Engineer: What is the target, and where does the binder sit?

Analyst: The target is a DUF5615 domain-containing protein from Chloroflexota, or possibly one domain of it. The site spans a helical face and the neighbouring strands. All structures and outcomes here are model predictions, untested by experiment.

Engineer: The target sequence is: MQGTTSGERSIRLYVDTDITPKLARILRSRGYDVVSAHEIGLAEVTDEGHMTFAAAKRRALLSCNARDFTPIFEDYWFAGRDHSGVIVSAQLELGEMLRRVMAFLDNVTADEMRNNWKNLAEFAERSQS

The starting design, a 63-residue minibinder, is: MKSSSGFSSTLEEMIEDAKELQDALGDLINEAVESGEASNETLRALAIAQYAVKLLIKELESQ

Structure prediction before any mutation:
Amino acid sequence: MQGTTSGERSIRLYVDTDITPKLARILRSRGYDVVSAHEIGLAEVTDEGHMTFAAAKRRALLSCNARDFTPIFEDYWFAGRDHSGVIVSAQLELGEMLRRVMAFLDNVTADEMRNNWKNLAEFAERSQS
Amino acid sequence: MKSSSGFSSTLEEMIEDAKELQDALGDLINEAVESGEASNETLRALAIAQYAVKLLIKELESQ
């Protein structure tokens, strides 16, 4: 039993203002550590402000605005600055986003997400049997 | 130069063209994300391209 347990740390999530705060509330009721920028009065900060807050709080950032957050990710990469990850997504209905986010959080560790960039579509389900 | 620099129209055109390129790369990033078919490596390559254009614009504007 000498395997590392580094993969067991759960992602803590910060949800951008373009996503309904209902997502964060539902995820919290199901035991996930999630906050929404809208809920904590950060709805008017810049995209750089959202990234700075998320990184400082060791939260992965979830956004549907990939075009704006992707250059910010690259700023961090080239400056050698640490962050807890950027997760991008298509615009989705709440139910589908909830399913994908839960699957993501259940299967991706904070260690894996550190300084990483991922598309939520990795957990899309079109038909399942 | 007190007038808005008609003489520097080539530089202004380069800035406009670079900004259009930046916008097109942003749209492509969004399309790639929405499709779900692009690998993370593909998306990162698009992100690097867009970031390089951002740096180019910054350099051009410093002239």

Does the binder change A47Y sacrifice binding strength?

Analyst: Yes, predicted strength falls. In the binder's second helix, A47 rests against target E74. With tyrosine there, the binder has no reliable placement, so the cause is uncertain, though a broad, rigid ring may fit poorly. The starting design remains the running best.

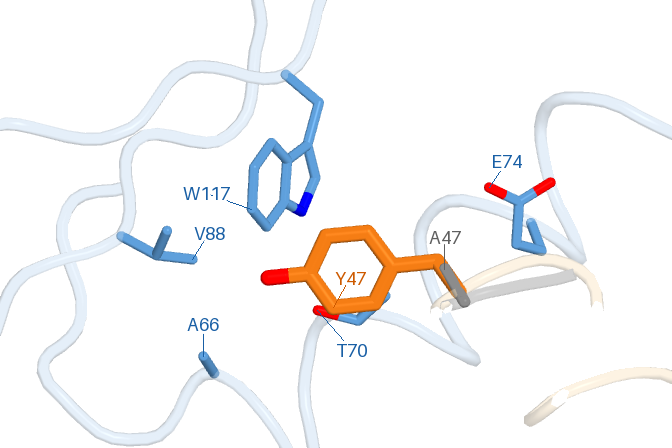
A47Y is shown near target T70, E74 and W117, with the old side chain gray, the new one orange and target residues blue. These views use one predicted model apiece and draw its polar contacts as dashes; the discussion ignores those that don't recur across predictions.

Engineer: Tell me if G26E compromises binding.

Analyst: Yes, predicted binding is compromised, and the change is dropped. G26, in the binder's first helix, just grazes target R67. Glutamate could in principle pair with that arginine, but no trustworthy pose emerges. There may be little room for a side chain.

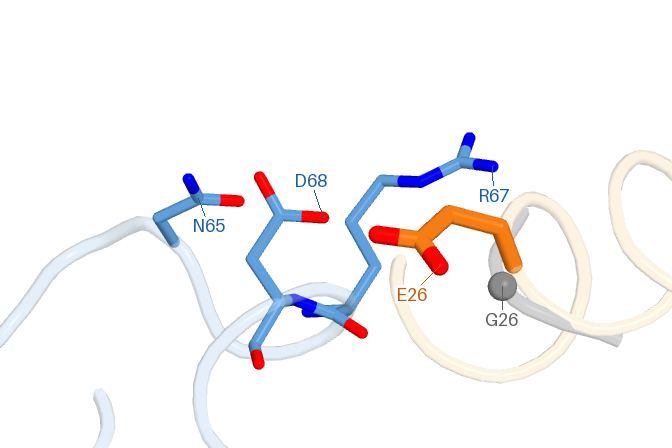
G26E is shown near target N65, R67 and D68.

Engineer: How would binding shift if the binder took on N40W and I48N?

Analyst: It would likely weaken, so neither is kept. In the second helix, N40 hydrogen-bonds to target E122 and I48 brushes target E74. Tryptophan may forfeit that bond, but the candidate's placement is unclear and neither change can be blamed alone.

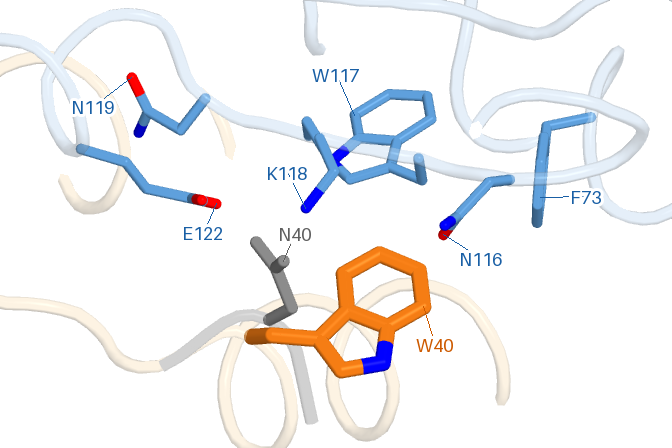
N40W is shown near target W117, N119 and E122.

Engineer: Does N30D with Q50Y sacrifice strength?

Analyst: No, predicted strength improves, and both enter the running best. Binder N30 lies against target R67 and hydrogen-bonds to its backbone, whereas D30 forms a salt bridge with it. Binder Q50 touches target P71, while Y50 covers both P71 and R67. Charge pairing and broader packing could each help, and their effects aren't separated.

Elsewhere, binder G26 gains a backbone hydrogen bond to target R67, and binder R44 meets target F73. Binder K54 trades its salt bridge with target D75 for contact with P71, and binder L43 loses its packing with target W117.

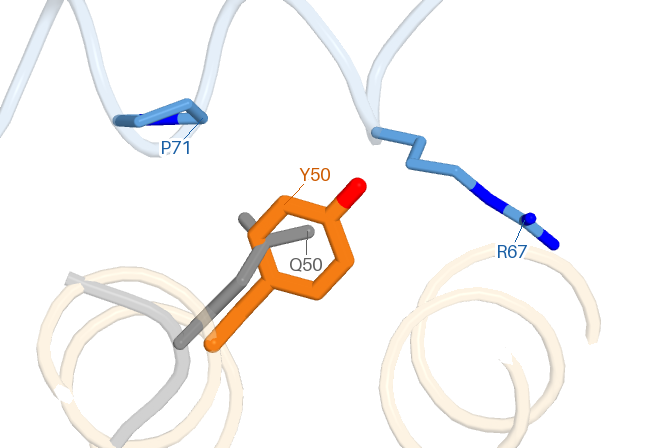
Q50Y is shown with target R67 and P71.

Engineer: Tell me if D23Y with G26Q compromises binding.

Analyst: Yes, severely in the prediction, so both are discarded. Binder D23 only skims target R67, while G26 bonds to it through the backbone. The new contacts can't be assigned. Crowding at position 26 would agree with G26E, though the tyrosine may contribute.

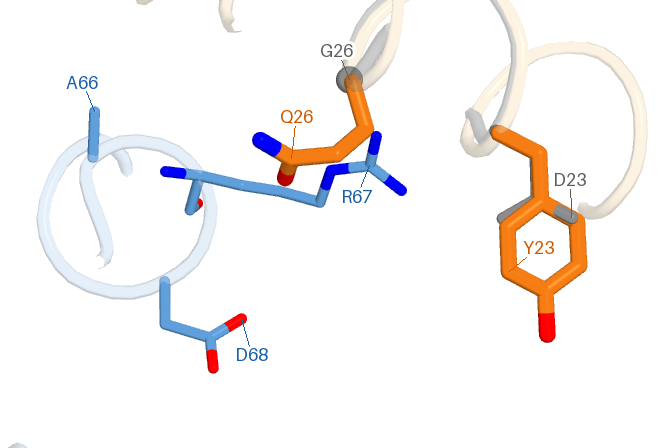
G26Q and D23Y are shown near target A66, R67 and D68.

Engineer: How would binding shift with A47K and K54F?

Analyst: It is expected to weaken sharply, and the running best stands. Binder A47 now sits against target T70, and K54 against target P71. The candidate lengthens one side chain and removes the other's charge, but without a dependable pose, the contacts don't explain the loss.

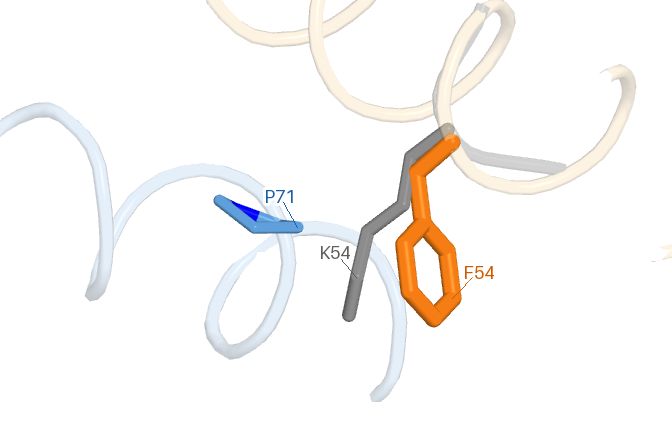
K54F is shown beside target P71.

Engineer: Does A32Q sacrifice strength?

Analyst: No, predicted strength is about the same, though the change isn't carried forward. Binder A32, in the first helix, scarcely reaches target N119. Q32 makes a backbone hydrogen bond to it, while binder I29 loses contact with target A66. The gain and loss may cancel.

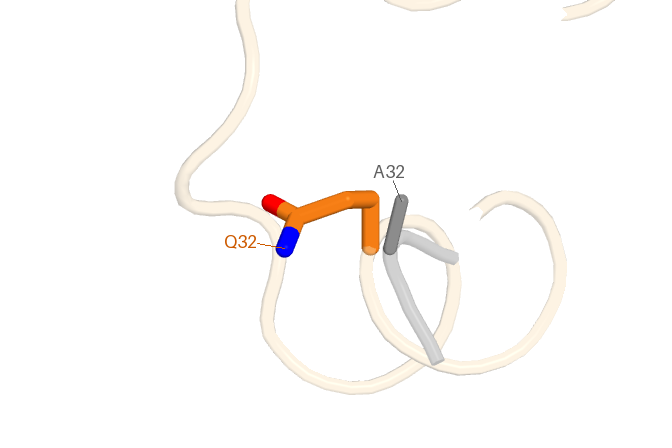
A32Q is shown with no target residue close enough to draw.

Engineer: Tell me if V33L compromises binding.

Analyst: Yes, modelled binding suffers greatly, so valine stays. From the first helix, V33 nestles against target strand residues V88 and S89 and makes a backbone hydrogen bond to target N119. Leucine is also hydrophobic, yet gives no credible placement. That suggests a snug spot where length and branching matter.

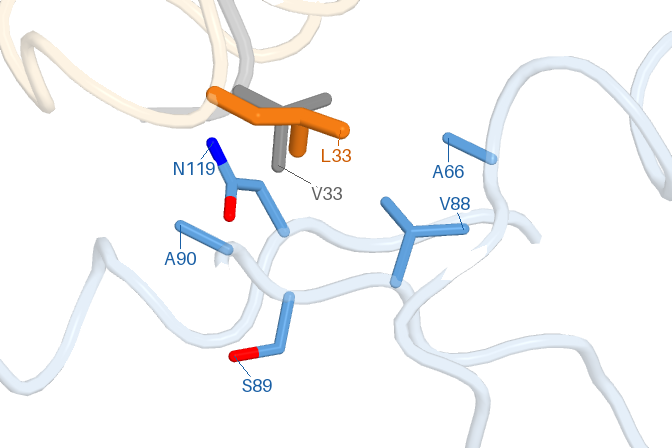
V33L is shown among target A66, V88, S89 and N119.

Engineer: How would binding shift with G36S?

Analyst: It would likely weaken, so glycine is retained. G36 lies in a binder loop, lightly touching target N119 and A121. Serine's contacts are uncertain. The turn may need backbone angles that glycine adopts more easily.

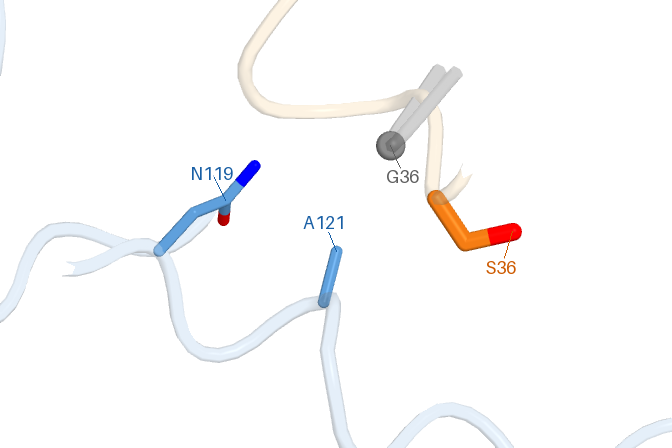
G36S is shown near target N119 and A121.

Engineer: Does R44K sacrifice strength?

Analyst: Yes, computed strength drops, and the change is set aside. R44, in the second helix, leans on target F73 and forms a salt bridge with target E74. Lysine keeps the charge but yields no reliable pose, so arginine's reach or flat tip may matter in this design.

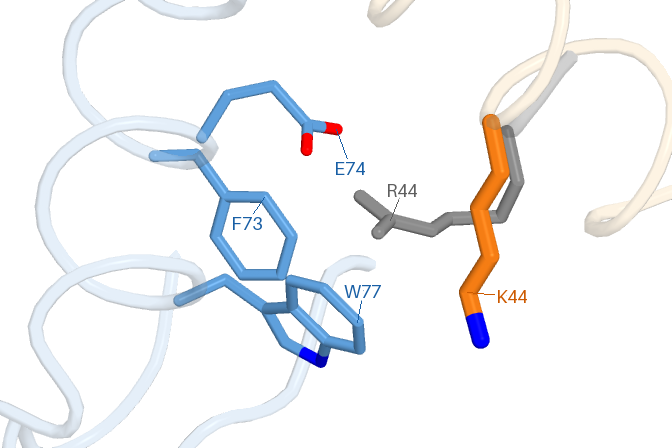
R44K is shown near target F73, E74 and W77.

Engineer: Tell me if A47R compromises binding.

Analyst: It doesn't; it strengthens predicted binding and joins the running best. R47 keeps alanine's contact with target T70, reaches target W117 and forms a salt bridge with target E74. Binder Y50 also gains T70, while binder R44 gives up its contacts with target F73 and E74.

Size alone therefore seems not to explain A47Y. A flexible stem with a flat, positive tip may suit this mixed aromatic and acidic patch. The earlier lysine came with K54F, so it isn't a clean comparison.

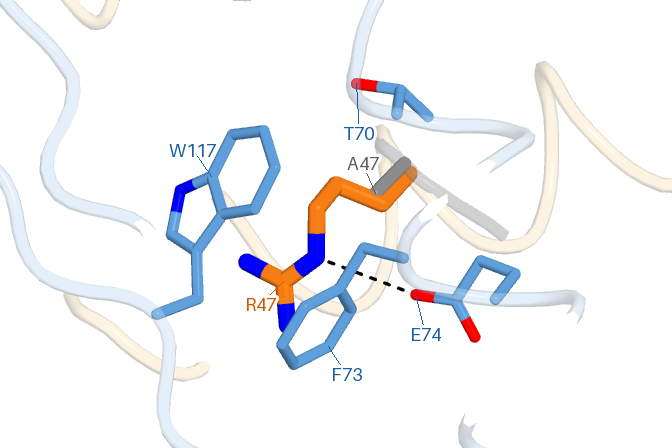
A47R is shown with target T70, F73, E74 and W117.

Engineer: How would binding shift with K54Y?

Analyst: It would probably strengthen, and this candidate becomes the running best. Both side chains reach from the second helix to target P71, and binder I29 loses contact with target T70, so the contacts alone don't explain the gain. Aromatic rings often stack well on proline, which may apply here. K54F doesn't test that idea, since A47K accompanied it.

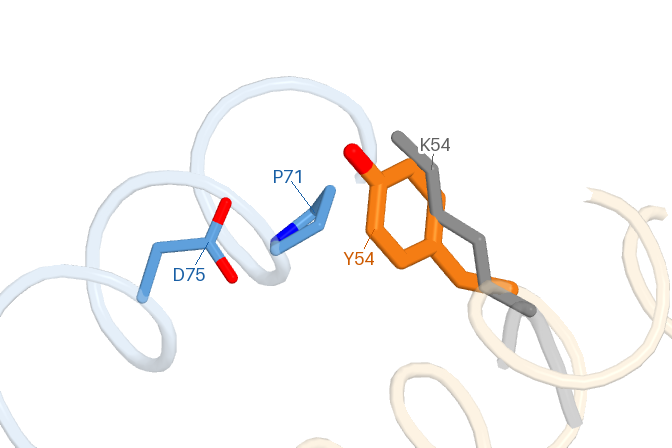
K54Y is shown near target P71 and D75.

Engineer: Does G26A with Y51E sacrifice strength?

Analyst: Yes, a great deal in the prediction, and neither is kept. Binder G26 sits at the edge of target R67. Y51, in the second helix, spreads across target P71, E74, D75 and F78 and hydrogen-bonds to D75. The candidate can't be placed with confidence. Glutamate removes the ring and would bring negative charge near two acids, a plausible penalty, but alanine at 26 may also cost something.

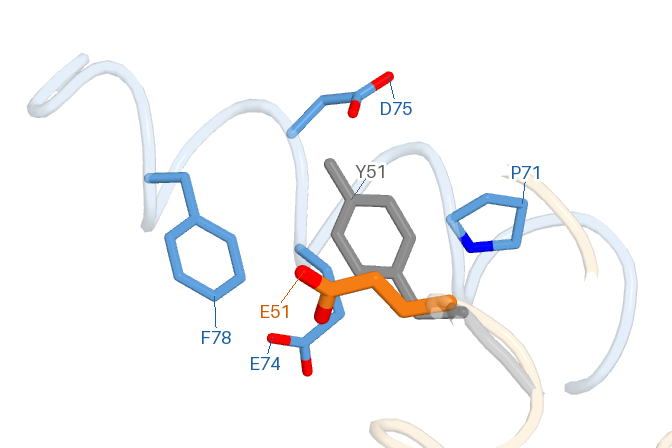
Y51E is shown near target P71, E74, D75 and F78.

Engineer: Tell me if Y50H compromises binding.

Analyst: Yes, predicted binding is much weaker, so tyrosine stays. Binder Y50 spans target R67, T70 and P71. Histidine's smaller, more polar ring may cover that stretch poorly, although there is no firm pose to confirm it.

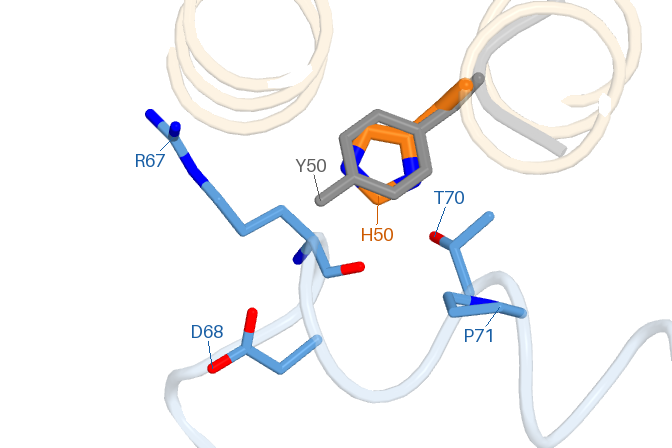
Y50H is shown near target R67, D68, T70 and P71.

Engineer: How would binding shift with L43F?

Analyst: It is expected to strengthen, and the running best takes it on. In the second helix, L43 only grazes target N119, whereas F43 lies against both N119 and W117. The larger ring plausibly fills space beside the target's tryptophan. Binder I29 also regains target T70, binder A32 makes a backbone hydrogen bond to target N119, and binder R47 reaches target F73.

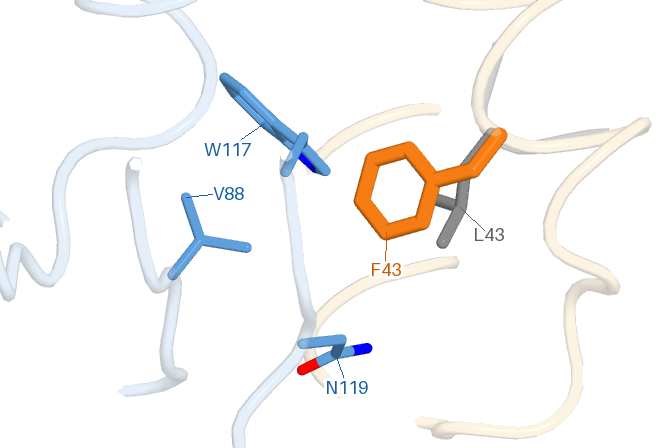
L43F is shown with target V88, W117 and N119.

Engineer: Does R47H sacrifice strength?

Analyst: Yes, modelled strength declines, so arginine remains. H47 still touches target T70 and W117, but misses F73, and it meets target E74 through packing and a hydrogen bond instead of a salt bridge. Binder F43 loses W117, and binder A32 loses its bond to target N119. A shorter, mostly neutral side chain seems less able to tie this patch together.

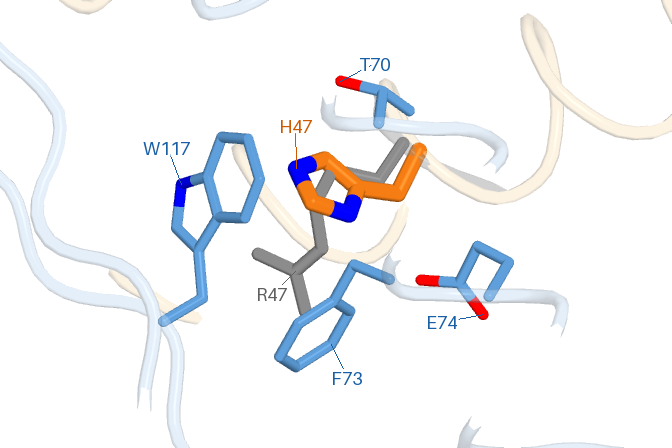
R47H is shown with target T70, F73, E74 and W117.

Engineer: Tell me if Y51K compromises binding.

Analyst: Yes, the predicted loss is large, and the change is dropped. K51 keeps target P71 and forms a salt bridge with target D75, but loses tyrosine's packing against E74, D75 and F78. Binder R47 gains some packing with target E74. Complementary charge apparently can't replace the ring's broad coverage.

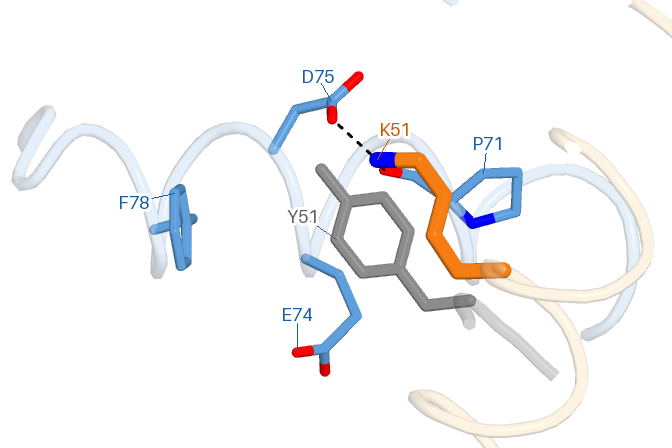
Y51K is shown with target P71, E74, D75 and F78.

Engineer: How would binding shift with Y50H now that the binder carries F43?

Analyst: It would likely weaken, leaving the running best unchanged. This time the contacts can be read: H50 touches target T70 but loses R67 and P71, and binder A32 loses its bond to target N119. That supports the idea that histidine is too small to span this surface.

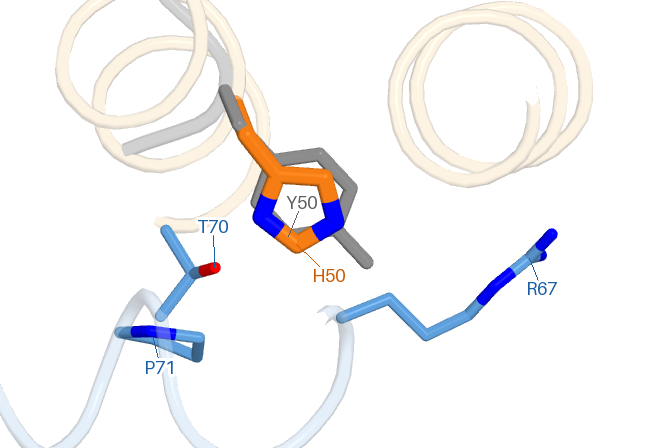
Y50H is shown with target R67, T70 and P71.

Engineer: Which design comes out best overall?

Analyst: The one carrying N30D, L43F, A47R, Q50Y and K54Y. It is predicted to bind far better than the start, with a confidently modelled interface. Its sequence is: MKSSSGFSSTLEEMIEDAKELQDALGDLIDEAVESGEASNETFRALRIAYYAVYLLIKELESQ

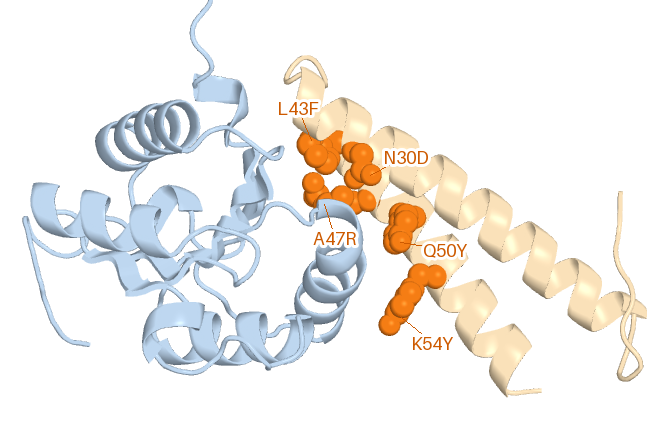
The whole final complex is shown with the target pale blue, the binder pale orange and side chains that differ from the start as orange spheres.

Engineer: What does this target want from a binder?

Analyst: On the binder's first helix, the predictions favor acidic D27 and D30 around target R67, although D30's benefit is never separated from Y50's. Compact V33 fits against target V88 and S89, flanked by binder I29 on target A66 and T70 and binder E34 on target A90. Binder positions 32 and 33 make backbone hydrogen bonds to target N119.

On the second helix, they favor aromatic rings around one arginine. F43 covers target W117 and N119, while R47 pairs with target E74 and lies across T70, F73 and W117. Binder Y50, Y51 and Y54 surround target P71, with Y51 extending to target D75 and F78.

They disfavor leucine at binder position 33, tyrosine or histidine at 47, histidine at 50 and a charged replacement for the ring at 51. Lysine at 44 also fares worse, at least before R47 arrives. Finally, they favor keeping the glycines at 26 and 36, where a light contact doesn't appear to mean room for a side chain.